The target is METTL6, a tRNA N(3)-cytidine methyltransferase.

Target sequence: MASFQRKGLQARILSTEEEEKLKRDQALVSAFKQQKLEKEAQKNWDLFYKRNSTNFFKDRHWTTREFEELRSCREYEGQKLTLLEAGCGVGNCLFPLLEEDLNLFAYACDFSPRAVDYVKQHPLYNAERCKVFQCDLTRDDLLDHVPPESVDAVTLIFVLSAVHPEKMRLVLLNVYKVLKPGRSVLFRDYGLNDHAMLRFKAGSKLGENFYVRQDGTRSYFFTDEFLAQLFVDAGYEEVVNEYVFRETVNKKEGLCVPRVFLQSKFRKPPKDPAPTSDSASL

Starting minibinder: MKLTYEELLKMSFDELFDYFKSHGINPFKNIEDMREFLKERPGFTKEDFIDFLLDFYDIKYFR

All structures and binding effects here come from computational prediction, not measurement.

## Round 1

Predicted affinity following Phe44Gln/Asp55Glu/Phe56Ser turns out far lower, with no reliable binding mode. On the binder's fourth helix, Asp55 originally forms a salt bridge with target Arg199, while Phe56 sits against target Phe48 and Phe56. Glutamate lengthens the acid and serine gives up the ring. Binder Phe44 only grazes the target, and the three effects can't be separated.

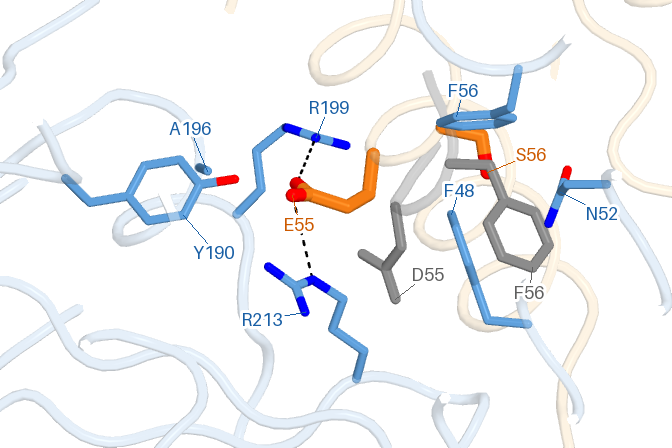
Asp55Glu and Phe56Ser near target Phe48, Phe56 and Arg199, with old side chains gray, new ones orange and target residues blue. Each close-up shows one of several predicted models, with close polar atoms joined by dashes; some don't hold up in repeat predictions, and the text doesn't count them.

## Round 2

The Phe56Trp/Ile59Phe variant is thought to leave the binder far less able to bind, and the model can't place it confidently. Both original side chains contact target Phe48 and Phe56, so enlarging them together may overcrowd that aromatic patch.

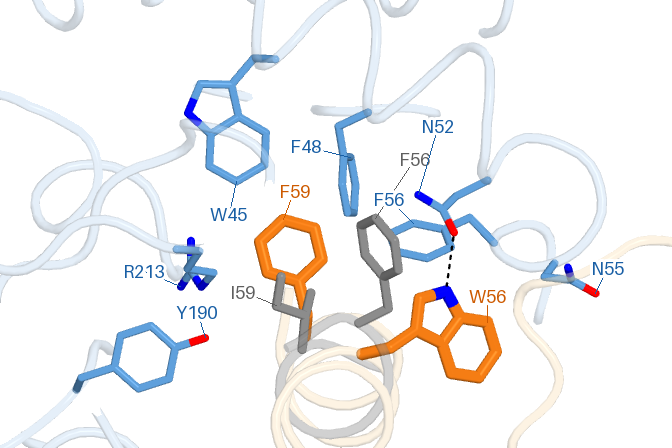
Phe56Trp and Ile59Phe beside target Phe48, Phe56 and Arg213.

## Round 3

As far as predicted binding goes, Phe52Glu/Phe56Met is highly detrimental. No trustworthy complex emerges. Binder Phe52 had rested on target Arg51, Gln214 and Asp215, and glutamate plausibly hurts by replacing a broad packing surface with a negative charge near Asp215. Methionine's share is unknown.

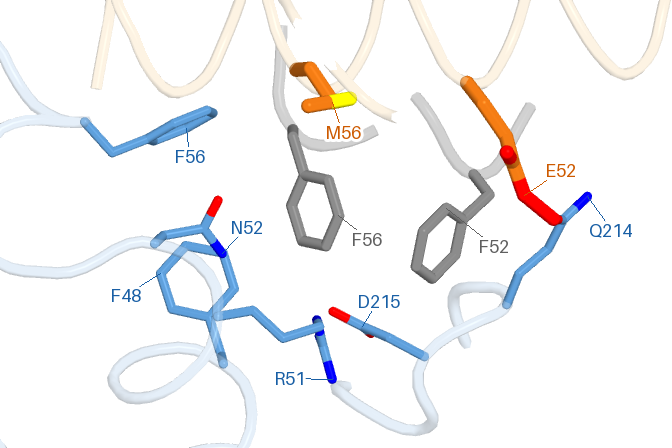
Phe52Glu and Phe56Met with target Phe48, Arg51, Gln214 and Asp215.

## Round 4

What is modeled here is Phe56Gln/Tyr61Asn, and it appears to enhance binding. Binder Gln56 still lies against target Phe48 and Phe56, and its amide adds a hydrogen bond to target Asn52, which may suit this partly polar spot. Binder position 61 has no persistent contact before or after, though it could act indirectly. Both mutations enter the running best.

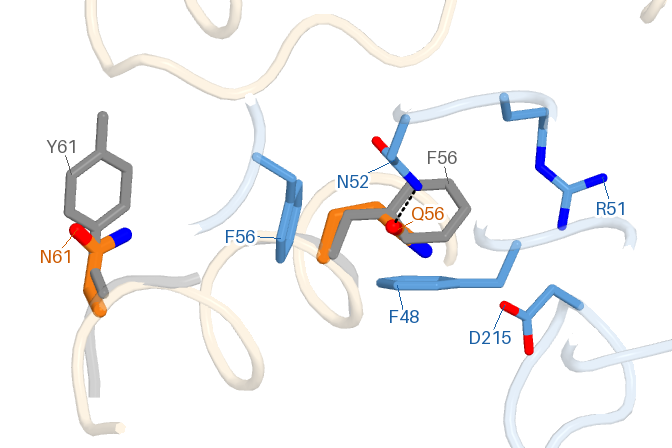
Phe56Gln and Tyr61Asn, with target Phe48, Asn52 and Phe56.

## Round 5

Where Phe44Tyr/Ile59Trp/Lys60Met is made, predicted affinity drops sharply and the placement becomes uncertain. Binder Ile59 had nestled among target Phe48, Phe56, Phe57 and Arg213, with Lys60 alongside on target Phe56. Tryptophan may be too large there, although the other mutations could contribute.

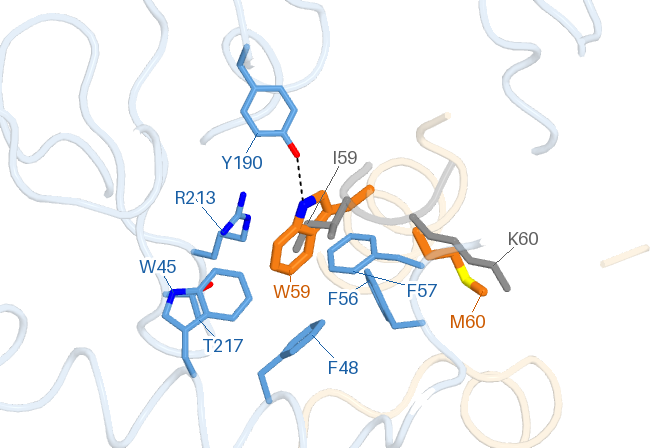
Ile59Trp and Lys60Met near target Phe48, Phe56 and Phe57.

## Round 6

Computed affinity following Asp55Gln/Arg63Lys is essentially unchanged, so neither is kept. Binder Gln55 loses the salt bridge to target Arg199 but still touches Arg213 and hydrogen-bonds to the Gln214 backbone, suggesting the charge is dispensable here. Binder Lys63 stays on target Phe158, losing both the Phe57 contact and a potentially repulsive approach to Arg213.

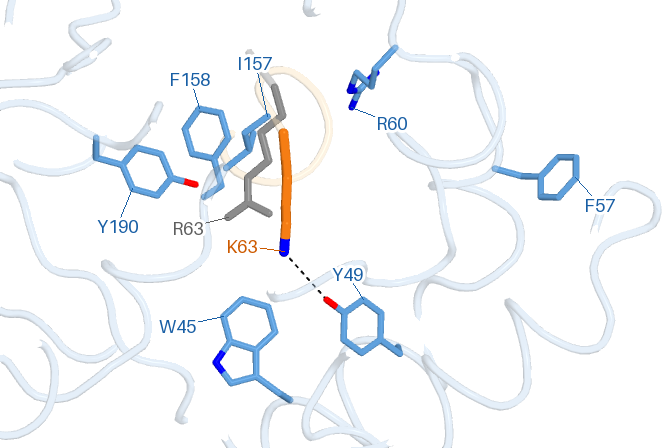
Arg63Lys with target Phe57, Arg60 and Phe158.

## Round 7

The Ile59Met/Phe62Glu variant is expected to bind about as well as the running best, which stays. Binder Met59 keeps isoleucine's contacts except target Phe57. In the binder's tail, Phe62 had leaned on target Arg259 and Phe261, whereas Glu62 reaches Phe158 and hydrogen-bonds to Tyr190 and, through its backbone, Arg246. A polar residue apparently fits here.

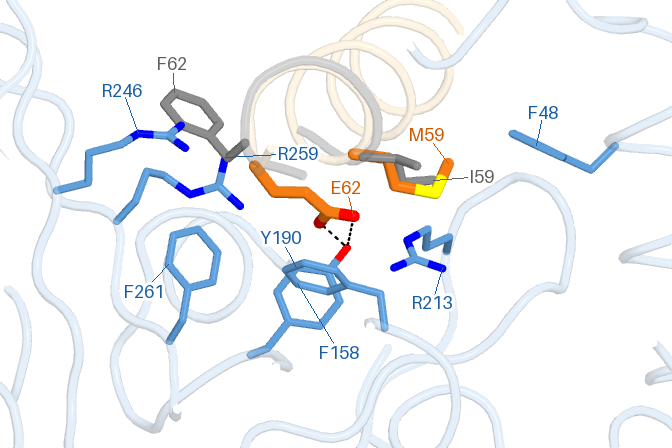
Ile59Met and Phe62Glu among target Phe48, Phe158, Tyr190 and Arg246.

## Round 8

For modeled binding, Leu54Gln/Asp55Tyr is strongly detrimental. Both binder positions lose contact with target Arg199: Gln54 moves to Leu255, and Tyr55 finds Phe48, Asp215 and Thr217. The binder shifts, pulling its Phe52 off target Gln214 and Asp215. The new contacts seem poor compensation for displacing the helix.

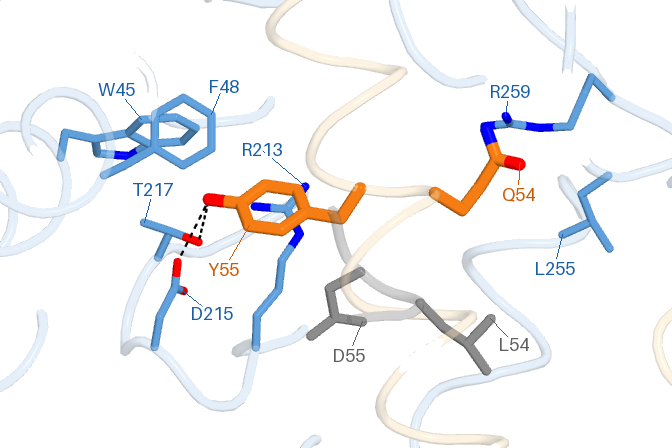
Leu54Gln and Asp55Tyr with target Phe48, Asp215, Thr217 and Leu255.

## Round 9

Modeling Ile59Phe/Lys60Tyr suggests severely impaired binding, with no dependable arrangement of the complex. Two rings replace aliphatic chains that lay against target Phe56. This again hints that binder position 59 lacks room for an aromatic, though that is never tested alone.

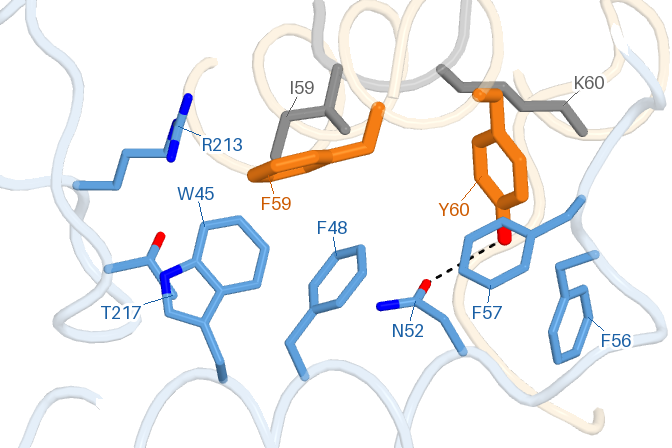
Ile59Phe and Lys60Tyr beside target Phe48, Phe56 and Phe57.

## Round 10

With Asp51Asn/Phe52Gly, predicted affinity plunges and the binder has no convincing placement. Binder Asp51 had paired with target Arg199 and Lys201, and asparagine removes that charge. Glycine strips away the ring covering target Gln214 and Asp215 and may also destabilize the helix.

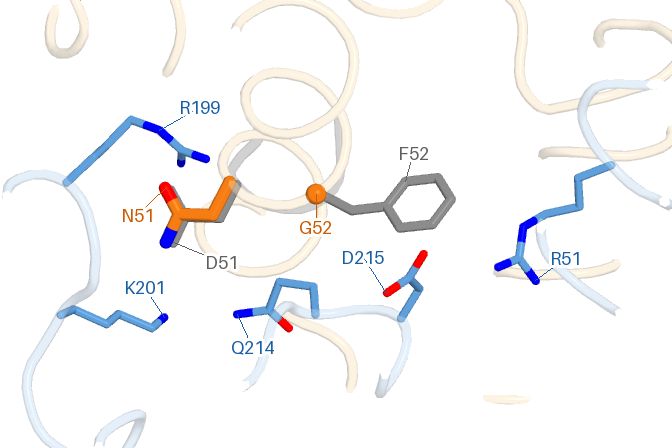
Asp51Asn and Phe52Gly, laid onto the earlier design's pose, near target Arg199, Lys201 and Gln214.

## Round 11

Predicted affinity following Ile25Val/Gln56Phe comes out far lower, without a credible complex. Binder Ile25 only brushes target Phe56, while restoring phenylalanine at binder position 56 removes the hydrogen bond to target Asn52. The starting design tolerated that phenylalanine, so the contacts don't explain so large a fall.

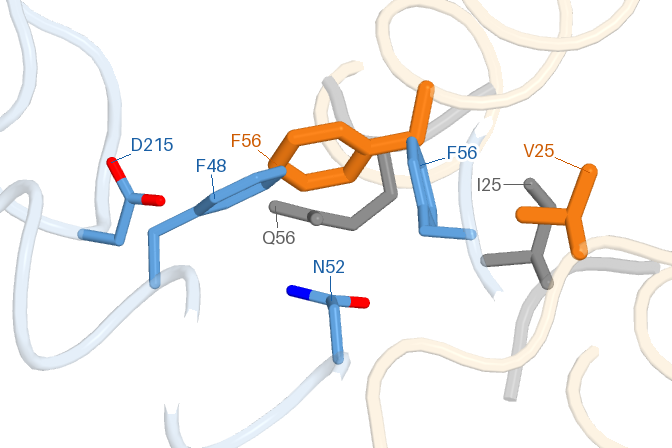
Ile25Val and Gln56Phe with target Phe48, Asn52 and Phe56.

## Round 12

The Leu54Pro/Phe62Ile variant is predicted to be far less able to bind, and its position is unresolved. Binder Leu54 had rested on target Arg199, and binder Phe62 on target Arg259 and Phe261. Proline, a helix breaker, is the likelier culprit in the middle of the main contact helix.

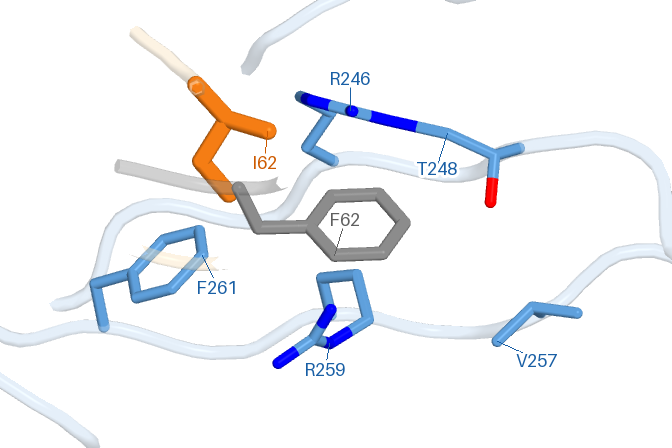
Phe62Ile near target Arg259 and Phe261.

## Round 13

As far as predicted binding goes, Pro27Val/Phe62Asn/Arg63Tyr is beneficial. Binder Asn62 trades phenylalanine's packing for hydrogen bonds to target Arg60 and Tyr190. Binder Tyr63 moves from target Phe57 and Phe158 to Trp62, bonds to Arg246 through its backbone, and removes a positive charge from a basic neighborhood. Binder Val27 only skims target Arg51, so the tail probably accounts for the gain. All three join the running best.

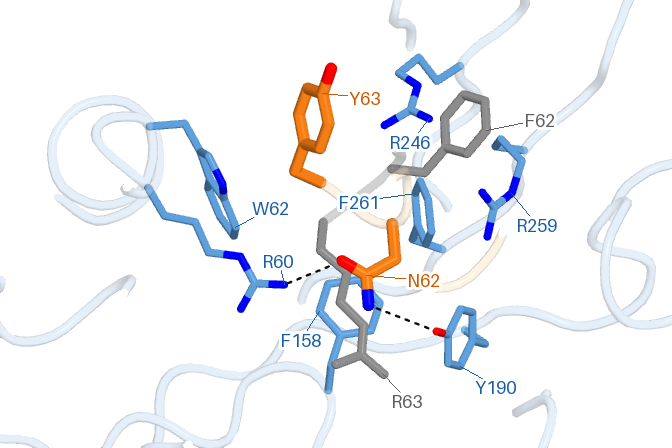
Phe62Asn and Arg63Tyr with target Arg60, Trp62, Tyr190 and Arg246.

## Round 14

What is modeled next is Phe52Gly/Asn62Asp, and it appears to impair binding greatly. Binder Asp62 swaps its hydrogen bond to target Arg60 for a salt bridge with Arg259, which looks reasonable. Binder Gly52, however, hardly reaches target Gln214, and binder Asp51 loses that contact too. The missing ring is the more plausible cause.

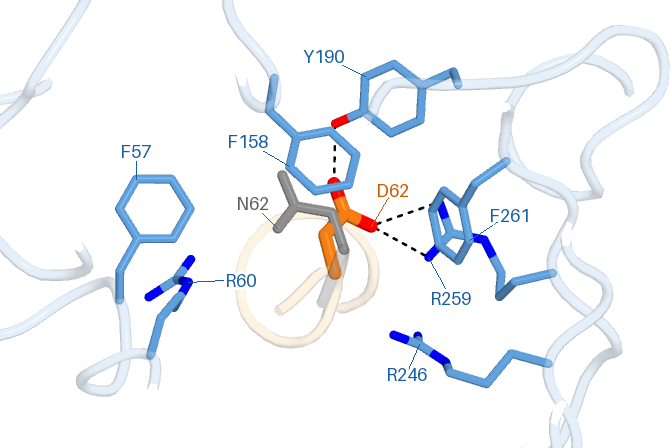
Asn62Asp among target Arg60, Tyr190 and Arg259.

## Round 15

Where Leu3Lys/Ile59Met is made, predicted affinity climbs, giving a new running best. Binder position 3 has no lasting target contact either way, and flexible Met59 again sits on target Phe48, Phe56 and Arg213. The binder's tail gains contacts with target Arg60 and Arg246, while its Gln56 loses target Phe48 and Asn52. These contacts don't clearly explain the gain.

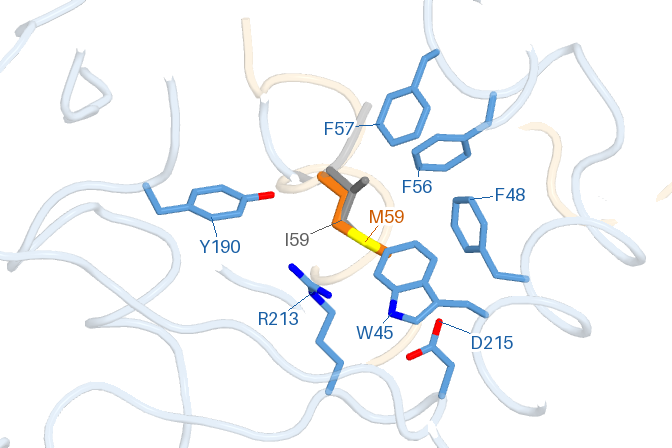
Ile59Met with target Phe48, Phe56 and Arg213.

## Round 16

Computed affinity following Gln56Leu/Asn62Phe is lower. Binder Leu56 adds contact with target Phe48, but Phe62 makes no sustained contact, forfeiting asparagine's hydrogen bonds to target Arg60 and Tyr190. Binder Asn61 also loses its backbone bonds to target Arg246 and Arg259, so a loosened tail is the likely cost.

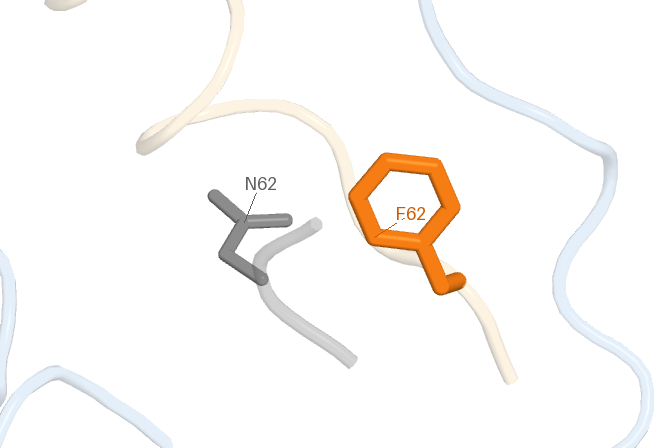
Asn62Phe, with the old binder laid onto the new pose and no target residue close enough to draw.

## Round 17

The Phe52Tyr/Asp55Phe/Gln56Tyr variant is expected to bind far more weakly. Binder Tyr52 keeps its neighbors, and Tyr56 hydrogen-bonds to target Asn52 and Asp215. Binder Phe55, however, loses the salt bridge to target Arg199 and the hydrogen bond to the Gln214 backbone, and binder Asp51 leaves target Lys201. Since glutamine was tolerated at 55, bulk or the lost hydrogen bond seems likelier to matter than charge.

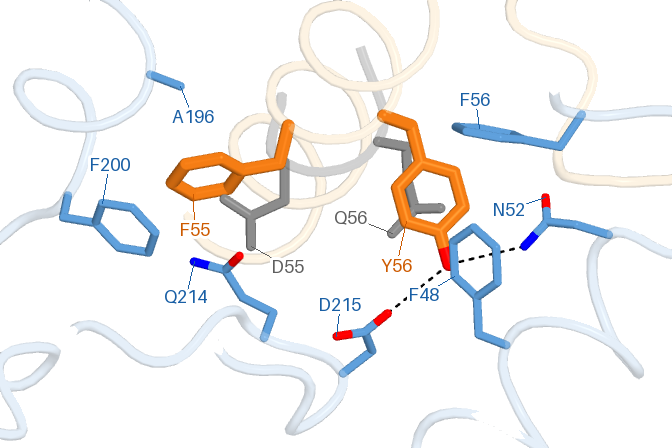
Asp55Phe and Gln56Tyr near target Asn52, Phe200, Gln214 and Asp215.

## What the predictions favor

The best design comes from round 15 and carries Leu3Lys/Pro27Val/Phe56Gln/Ile59Met/Tyr61Asn/Phe62Asn/Arg63Tyr. It has a confidently modeled interface and is predicted to bind far better than the start.

Final sequence: MKKTYEELLKMSFDELFDYFKSHGINVFKNIEDMREFLKERPGFTKEDFIDFLLDQYDMKNNY

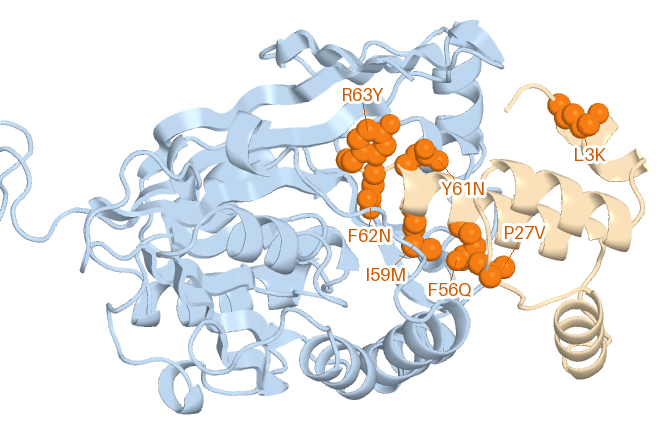
The final complex, with the target pale blue, the binder pale orange and side chains that differ from the start as orange spheres.

The binder's fourth helix and tail carry the interface. Mutations always came in groups, so individual preferences are inferred. On the helix, the predictions favor acids at 51 and 58 facing target Lys201 and Arg199, Phe52 over target Gln214 and Asp215, and Leu54 against target Arg199. Position 55 suits aspartate or glutamine, either of which bonds to the target's Gln214 backbone. Against the target's aromatic patch, they favor glutamine at 56 and methionine or isoleucine at 59.

In the tail, they favor a polar residue at 62, best seen with asparagine bonding to target Arg60 and Tyr190, followed by tyrosine against target Trp62. They argue against replacing binder Phe52, putting aromatics at 55 or 59, or placing proline within the helix.